Student: What does a binder face on FliL, the flagellar protein from Anaerobiospirillum thomasii? I see two kinds of surface side by side: a greasy helix rich in leucine and methionine, and a second helix carrying acids, bases and a tyrosine. Burying the first takes oil; meeting the second takes well-placed charge and polarity. Our starting point is a minibinder of three helices.

Target, FliL: MFNKLALLCAIPFMTMTANVYAEEVPAADPNALENAMTEQVEVGYFDIKPDIVTNLAQSDSKERLHYVRLKANIMVMDSNDLPLLQEREALIKDTIISILGSKVFSDVNKPTSREEIRSECLQKISDMMYEKDGRNIVQDFLIINFLYQ
Starting binder: SEEERELRRLLLRLVWVFSKAVERKLEEAGVSPEVAGEIAHIVNRATLEIVRKNPDEETYEILKAITAALLQ

Here is the predicted structure of the unmutated complex.
């Protein structure tokens, strides 16, 4: 259970102390942040096609089979990285199928399940891509449609 | 609302810019590129969680101020 204020403050203290003594830091360039926010590369979206359809785990052998259908895409901050996702599409799909297939119906049939699945998919896909490329490529996992029966 | 959707889009871009600024600052301080990248990845993942749980103006202004300082 992380305190958001502690995390938001701790990370900058680590990097700011490496930067300089505060009273001798040059005045901030008022355009530096705006330029970084607007002059960067174009955002890209990788569509996961076809929609992922897979069975949920059974909680016991007498439970009827349930399945999910997921329509999603992956957001990258630099559209020039889309070929890397295309190259690893099978691995990305296998990761998502494994996450969904590990869940029983009660895991899915609750108010928080969509966000939990989005966050888990984002985390595992982002970590996998980082391990292969040595840099952060994946920024978000976007669930467009999520159905289960 | 449209304003909330725009704030969320800005927050996500700001997190990305922030993580790149952290990585660059660490490299300038003499941290190896491999270690700087790993720290920046951890920072990116942690900051994304904070932003998604707190997609509000306060979080945006705090992260904006920190990022602006790193870009010096």
């Amino acid at each position: 259970m992380f305190n958001k204020l502690a995390l938001l403050c701790a990370i900058p203290f680590m990097t700011m102390t490496a930067n300089v003594y505060a009273e001798e830091v040059p005045a901030a360039d008022p355009n530096a942040l705006e330029n970084a926010m607007t002059e960067q590369v174009e955002v890209g979206y990788f569509d996961i096609k076809p929609d992922i359809v897979t069975n949920l785990a059974q909680s016991d052998s007498k439970e009827r089979l349930h399945y999910v259908r997921l329509k999603a895409n992956i957001m990258v901050m630099d559209s020039n990285d889309l070929p890397l996702l295309q190259e690893r599409e099978a691995l990305i799909k296998d990761t998502i199928i494994s996450i969904l297939g590990s869940k029983v119906f009660s895991d899915v049939n609750k108010p928080t399940s969509r966000e939990e699945i989005r966050s888990e998919c984002l985390q595992k896909i982002s970590d996998m891509m980082y391990e292969k490329d040595g840099r952060n490529i994946v920024q978000d996992f976007l669930i467009i449609n999520f159905l289960y029966q | 609302s449209e304003e909330e959707r725009e704030l969320r889009r800005l927050l996500l871009r700001l997190v990305w810019v922030f993580s790149k600024a952290v990585e660059r600052k660490l490299e300038e301080a003499g941290v190896s590129p491999e270690v700087a990248g790993e720290i920046a990845h951890i920072v990116n993942r942690a900051t994304l969680e904070i932003v998604r749980k707190n997609p509000d103006e306060e979080t945006y202004e705090i992260l904006k101020a920190i990022t602006a300082a790193l870009l010096q």

Tutor: That is the problem. Keep one caution in mind: nothing here was tested at the bench, and both the structures and the effects on binding are computed predictions. In the starting model, the binder's helices 1 and 3 cover much of the target's greasy surface around M37 and L33, while its helix 2 runs along the mixed helix that holds R118, D127 and Y130.

Student: Start with the binder's helix 2, then. G37 has no side chain, and its backbone hydrogen-bonds to the target's Y130. What does the edit G37→S do?

Tutor: The variant ranks worse, so the incumbent stays. The model finds no placement it trusts, so there are no new contacts to read. A plausible reason is size: serine adds a side chain where glycine had none, close to a large tyrosine.

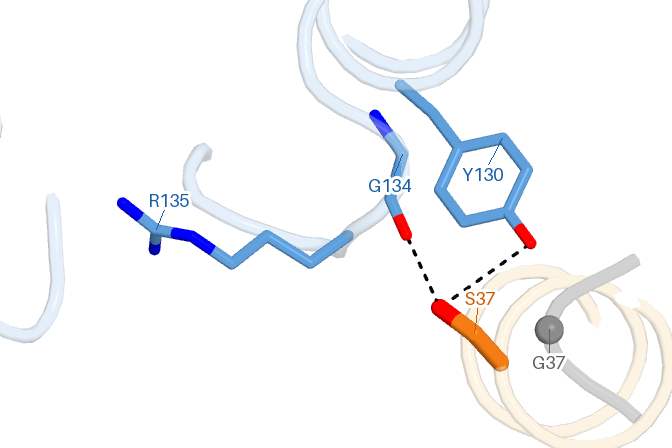
The edit G37→S near the target's Y130, G134 and R135, with the old side chain in gray, the new one in orange and the target's residues in blue. These views use one predicted model apiece and draw its polar contacts as dashes; the text goes by what most predictions agree on, which may be fewer bonds.

Student: One edit nearby is E34→Y, also in helix 2. The glutamate only grazes the target's Y130. How does an aromatic ring fare there?

Tutor: A predicted loss, and the incumbent is kept. Again the model offers no reliable placement, so the contacts can't explain the result. Tyrosine is much bulkier than glutamate and gives up its charge, and either change could matter.

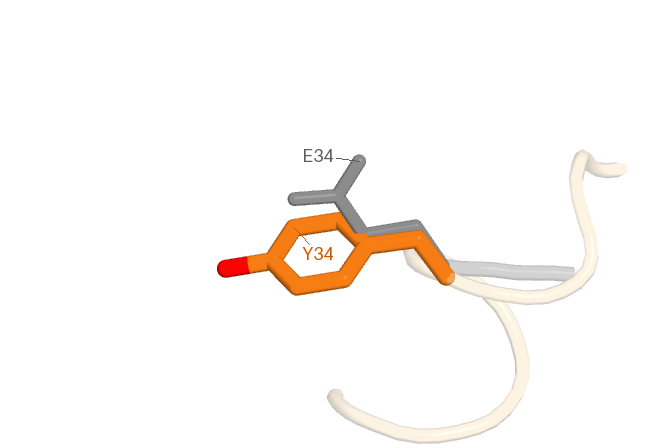
The edit E34→Y, laid onto the earlier design's pose, with no target residue close enough to be drawn.

Student: Further along helix 2, R52 has mixed company on the target. It forms a salt bridge with D140, yet it lies against R118, which has the same charge. What if the charge is reversed, R52→E?

Tutor: This edit is expected to reduce affinity, and the incumbent holds. No dependable pose emerges. Glutamate would suit R118, but it gives up the salt bridge to D140 and brings a negative charge towards that acid, which may be why the swap doesn't pay.

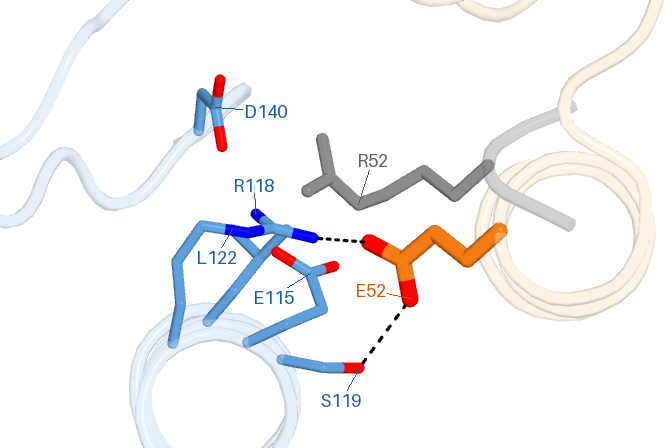
The edit R52→E beside the target's E115, R118, S119, L122 and D140.

Student: Now the greasy side. A68, in helix 3, rests against the target's L33. Does A68→L, with a larger oily side chain, change anything?

Tutor: Predicted binding is unchanged, and the incumbent stays. L68 still lies against L33. Elsewhere, H41 reaches S126, N44 hydrogen-bonds to Q139 and D56 forms a salt bridge with K4, while V17 loses M37. Alanine probably covers L33 well enough that extra size adds little.

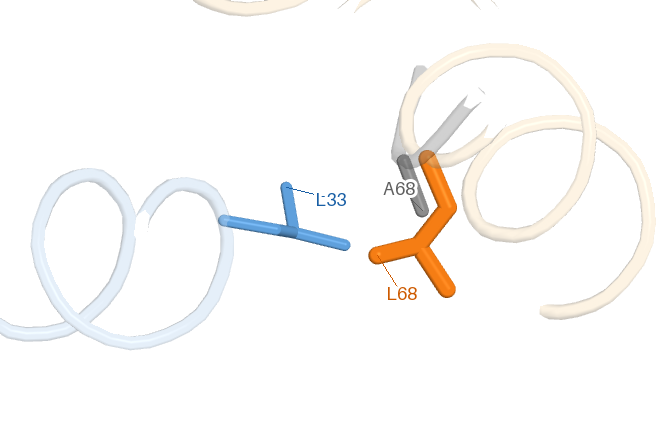
The edit A68→L against the target's L33.

Student: L14, in helix 1, sits on the target's M37. The edit L14→I keeps the oil and changes only the shape. Where does that land?

Tutor: Level with the incumbent, which therefore stays. I14 keeps the contact with M37, N44 again gains a hydrogen bond to Q139, and R52 now touches E115. Two side chains of equal size and greasiness appear interchangeable here.

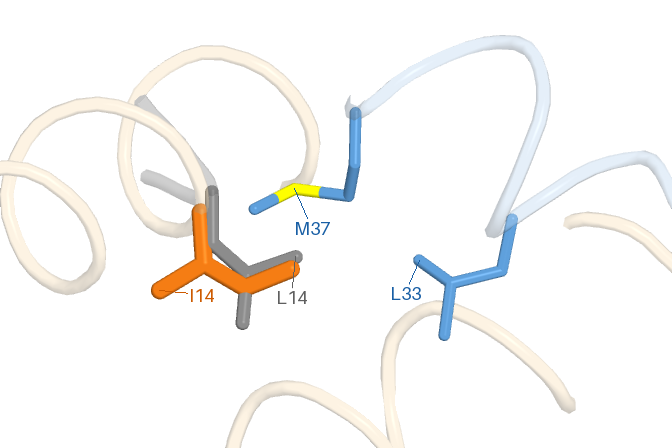
The edit L14→I near the target's L33 and M37.

Student: Back to helix 2, where A46 just brushes the target's L7. The edit A46→E puts a charge there. What follows?

Tutor: A large predicted gain, and this variant becomes the incumbent. Yet E46 itself makes no lasting contact with the target. Around it, E38 now lies against Y130, H41 touches S126 and N44 hydrogen-bonds to Q139. The last two also appeared in variants that ranked level, so the contacts don't account for a gain this size.

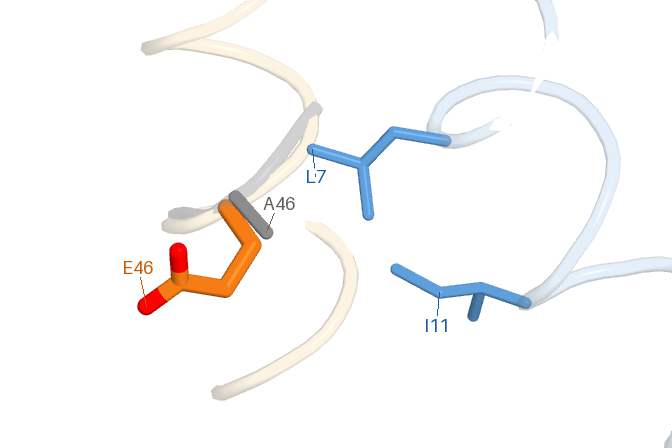
The edit A46→E near the target's L7 and I11.

Student: From that new incumbent, two edits come together: W16→R/H41→K. W16, in helix 1, lies over the target's M77 and Q139. H41, in helix 2, touches S126 and Y130 and hydrogen-bonds to D127 and N136. What happens when both become basic?

Tutor: The variant ranks far worse, and the incumbent is untouched. The model has no trusted placement for either new residue. Swapping a broad aromatic for a charged chain beside a methionine is a likely cost, but the histidine changed too, so the blame can't be divided.

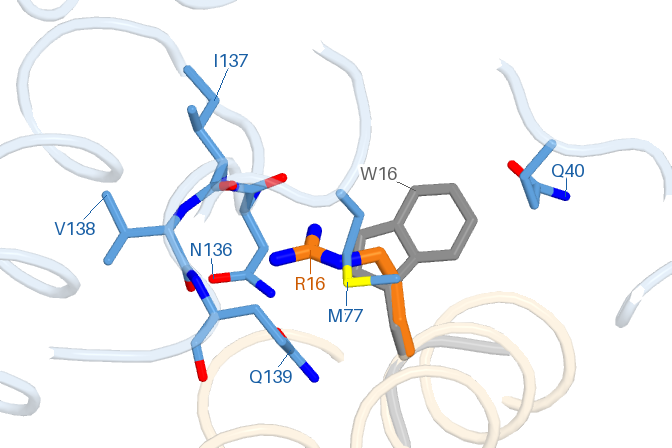
The edit W16→R, laid onto the earlier design's pose, near the target's Q40, M77, N136, I137, V138 and Q139.

Student: I62, in helix 3, has no lasting contact with the target. What does the edit I62→T do?

Tutor: Predicted affinity doesn't move, so the incumbent remains. T62 now touches the target's L5, and V22 reaches I11. Threonine is smaller and more polar than isoleucine, so its contact with a leucine may be worth little.

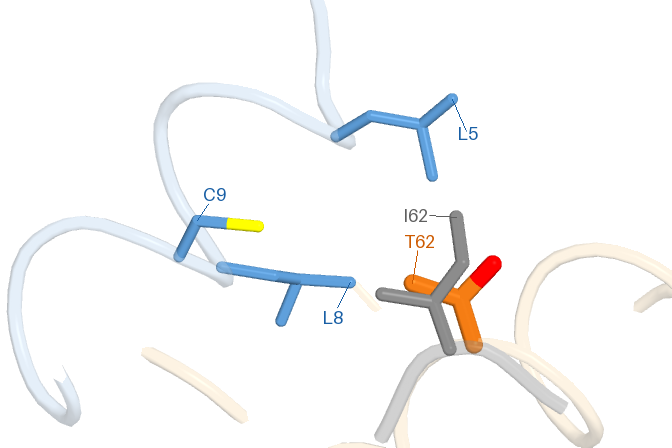
The edit I62→T near the target's L5, L8 and C9.

Student: V43, in helix 2, makes slight contact with the target's I11. Suppose the edit is V43→H, a larger but more polar side chain.

Tutor: Predicted binding is sharply reduced, and the incumbent stands. Oddly, H43 touches I11 more fully than valine did. More contact isn't better contact: a polar ring is a poor partner for an isoleucine, which probably contributes to the loss.

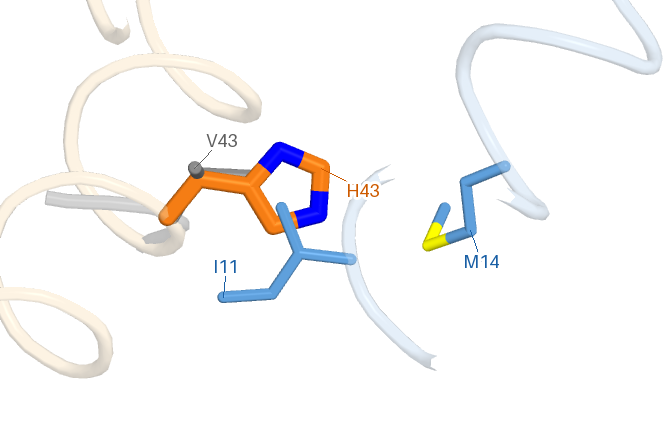
The edit V43→H near the target's I11 and M14.

Student: L63, in helix 3, has no steady contact with the target. Does trimming it, L63→A, matter?

Tutor: It does: the variant ranks worse and isn't carried forward. A63 makes no steady contact either, so the interface doesn't explain the drop. Perhaps the larger oily side chain helps hold the binder's own helices together, but that is only an inference.

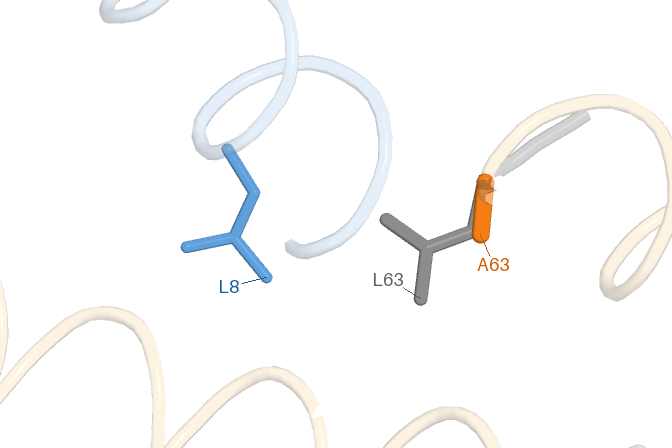
The edit L63→A near the target's L8.

Student: E58, also in helix 3, is another residue without a steady partner on the target. The edit E58→I trades charge for oil. Any effect?

Tutor: None predicted, so the incumbent stays. I58 finds no steady contact either, and with nothing touched before or after, a flat result is unsurprising.

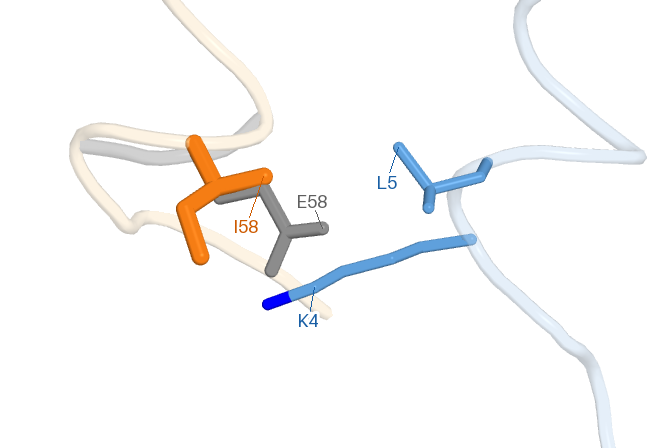
The edit E58→I near the target's K4 and L5.

Student: Next is E38, in helix 2. Its backbone hydrogen-bonds to the target's Y130, and the residue also lies against that tyrosine. What does reversing its charge, E38→R, do?

Tutor: This edit is expected to enhance affinity, and the variant becomes the incumbent. R38 keeps both contacts with Y130 and adds a salt bridge to the target's E131. Opposite charges now meet where two acids were neighbors, which is the likely reason.

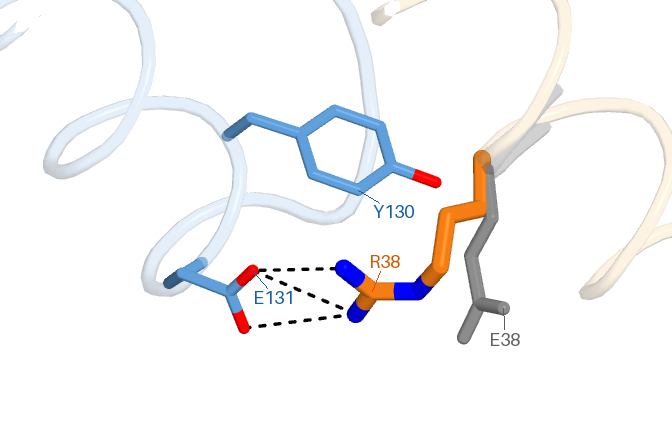
The edit E38→R beside the target's Y130 and E131.

Student: With R38 in place, two more arginines of helix 2 change at once: R45→Q/R52→S. R45 touches the target's Q123 and forms a salt bridge with D127. R52 lies against E115 and R118, bridging to the first and crowding the second with like charge. What is the effect of losing both charges?

Tutor: The variant ranks better and takes over as the incumbent, even though two salt bridges go. Q45 only grazes L122, Q123, S126 and D127, and S52 only grazes E115 and R118. Meanwhile R8 bridges to D140, V22 reaches I11 and I50 reaches L7, though E49 loses a hydrogen bond to Q123. Relief from the like charge at R118 may help, but the two edits weren't separated.

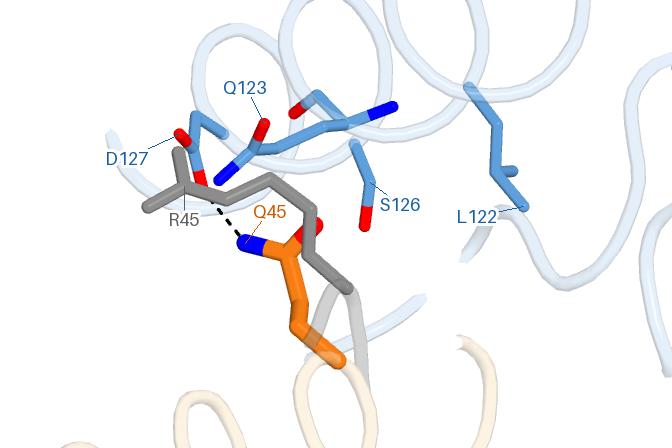
The edit R45→Q near the target's L122, Q123, S126 and D127.

Student: Now a pair of oily edits, L12→I/A69→L. L12, in helix 1, lies against the target's M75 and D140, and its backbone hydrogen-bonds to Q139. A69, in helix 3, lightly touches M16. Does reshaping both help?

Tutor: No change is predicted, and the incumbent stays. I12 keeps its backbone hydrogen bond and now rests on Q139, while L69 settles against M16. T47 touches L8 and S52 hydrogen-bonds to R118, but E49 loses S119, I50 loses L7 and I66 loses L8. The gains and losses may roughly cancel.

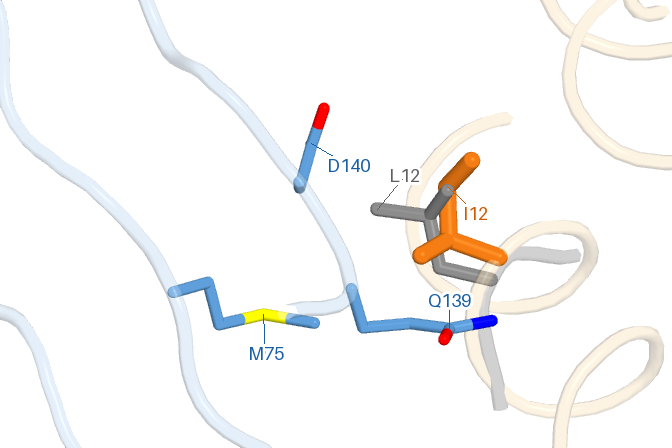
The edit L12→I near the target's M75, Q139 and D140.

Student: Another pair keeps things basic: R13→K/H41→R. R13, in helix 1, lies on the target's M37 and M77. H41 touches S126, Y130 and N136 and hydrogen-bonds to D127 and N136. How does this one rank?

Tutor: Far worse, so the incumbent is kept. K13 holds both methionines, adds Q40 and hydrogen-bonds to the backbone of M37. R41 gains a salt bridge to D127 but loses S126 and the hydrogen bond to N136. Also gone are the G37 backbone bond to Y130, the R38 bridge to E131 and V22's contact with I11. Arginine's greater length may disturb this crowded spot, though the shared edit at R13 leaves that uncertain.

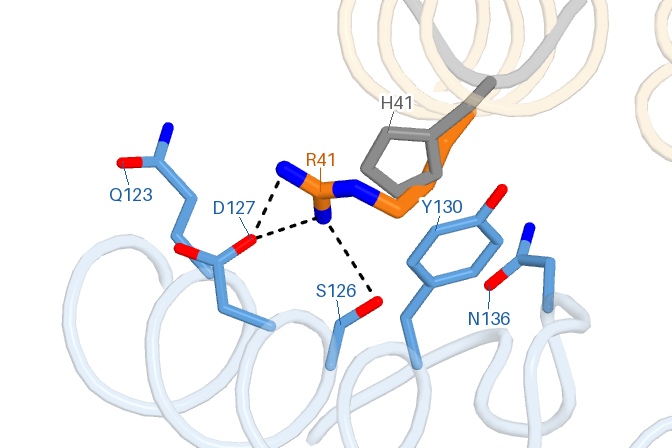
The edit H41→R near the target's Q123, S126, D127, Y130 and N136.

Student: I50, in helix 2, touches the target's K4 and L7. Is I50→L a meaningful edit?

Tutor: Apparently not: it ranks level with the incumbent, which stays. L50 shifts its contact to L8, a neighboring oily residue. Similar size and greasiness probably make the two equivalent.

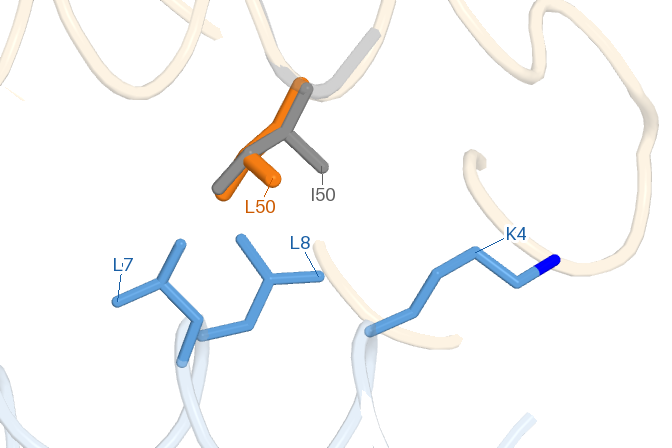
The edit I50→L near the target's K4, L7 and L8.

Student: What about putting the acid back, R38→E? R38 now holds Y130 through backbone and packing, and bridges to E131.

Tutor: A predicted loss, so the arginine stays in the incumbent. E38 keeps both contacts with Y130 but not the salt bridge, and I50 and I66 lose L7 and L8. This fits the earlier result in reverse: an acid facing E131 is probably unfavorable.

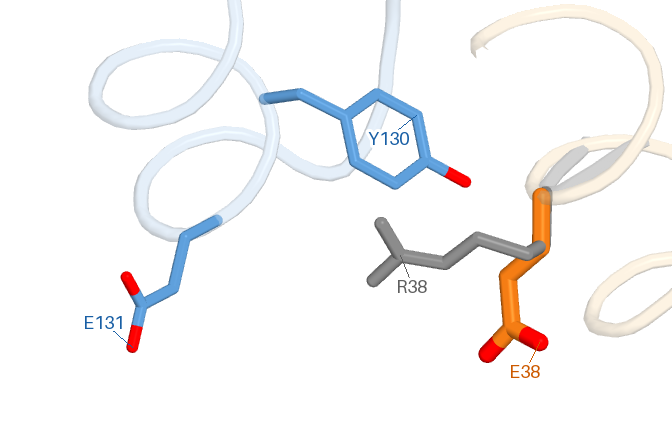
The edit R38→E beside the target's Y130 and E131.

Student: E49, in helix 2, hydrogen-bonds to the target's S119. What does E49→T do?

Tutor: Predicted binding holds steady, and the incumbent is retained. T49 merely grazes S119, and V22 loses I11. That hydrogen bond, exposed to replacement by a shorter polar side chain, seems to carry little weight.

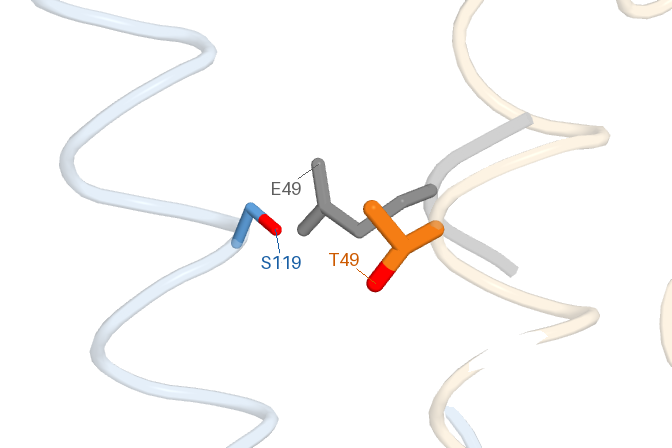
The edit E49→T near the target's S119.

Student: So which design ends up on top?

Tutor: The one carrying A46→E, E38→R and R45→Q/R52→S. It ranks far better than the starting design, and the model places it with confidence.

Best design: SEEERELRRLLLRLVWVFSKAVERKLEEAGVSPEVAGRIAHIVNQETLEIVSKNPDEETYEILKAITAALLQ

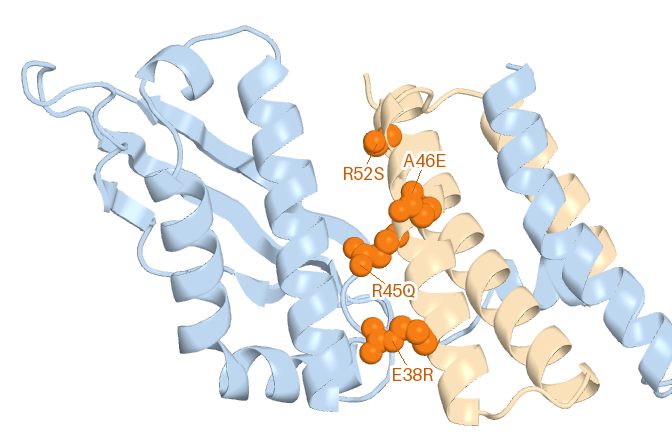
The whole final complex, with the target in pale blue, the binder in pale orange and the side chains that differ from the start as orange spheres.

Student: What, then, does this target want from a binder?

Tutor: The predictions favor oil over its oily surface. In helix 1, L12, L14 and V17 lie along M75, M37 and A36, with W16 over M77. In helix 3, residues 66 to 71 cover L33, P12 and their neighbors. Swaps between leucine and isoleucine are tolerated at 14 and 50, and at 12 alongside a second edit, so greasiness seems to matter more than exact shape. Position 43 should stay nonpolar, and L63 should stay large even without touching the target.

Student: And along the mixed helix?

Tutor: There, match the charge to the neighbor. Position 38 favors a base facing E131, the clearest lesson because it was tested in both directions. Position 52 sits between R118 and acids: glutamate ranks worse, while serine ranks better, though only alongside R45→Q. Keep G37 small, and avoid tyrosine at 34. Histidine looks best kept at 41, since lysine and arginine both came with large predicted losses, but each time with another edit. A46→E brings a large predicted gain that its contacts don't explain, so keep it without building a rule on it.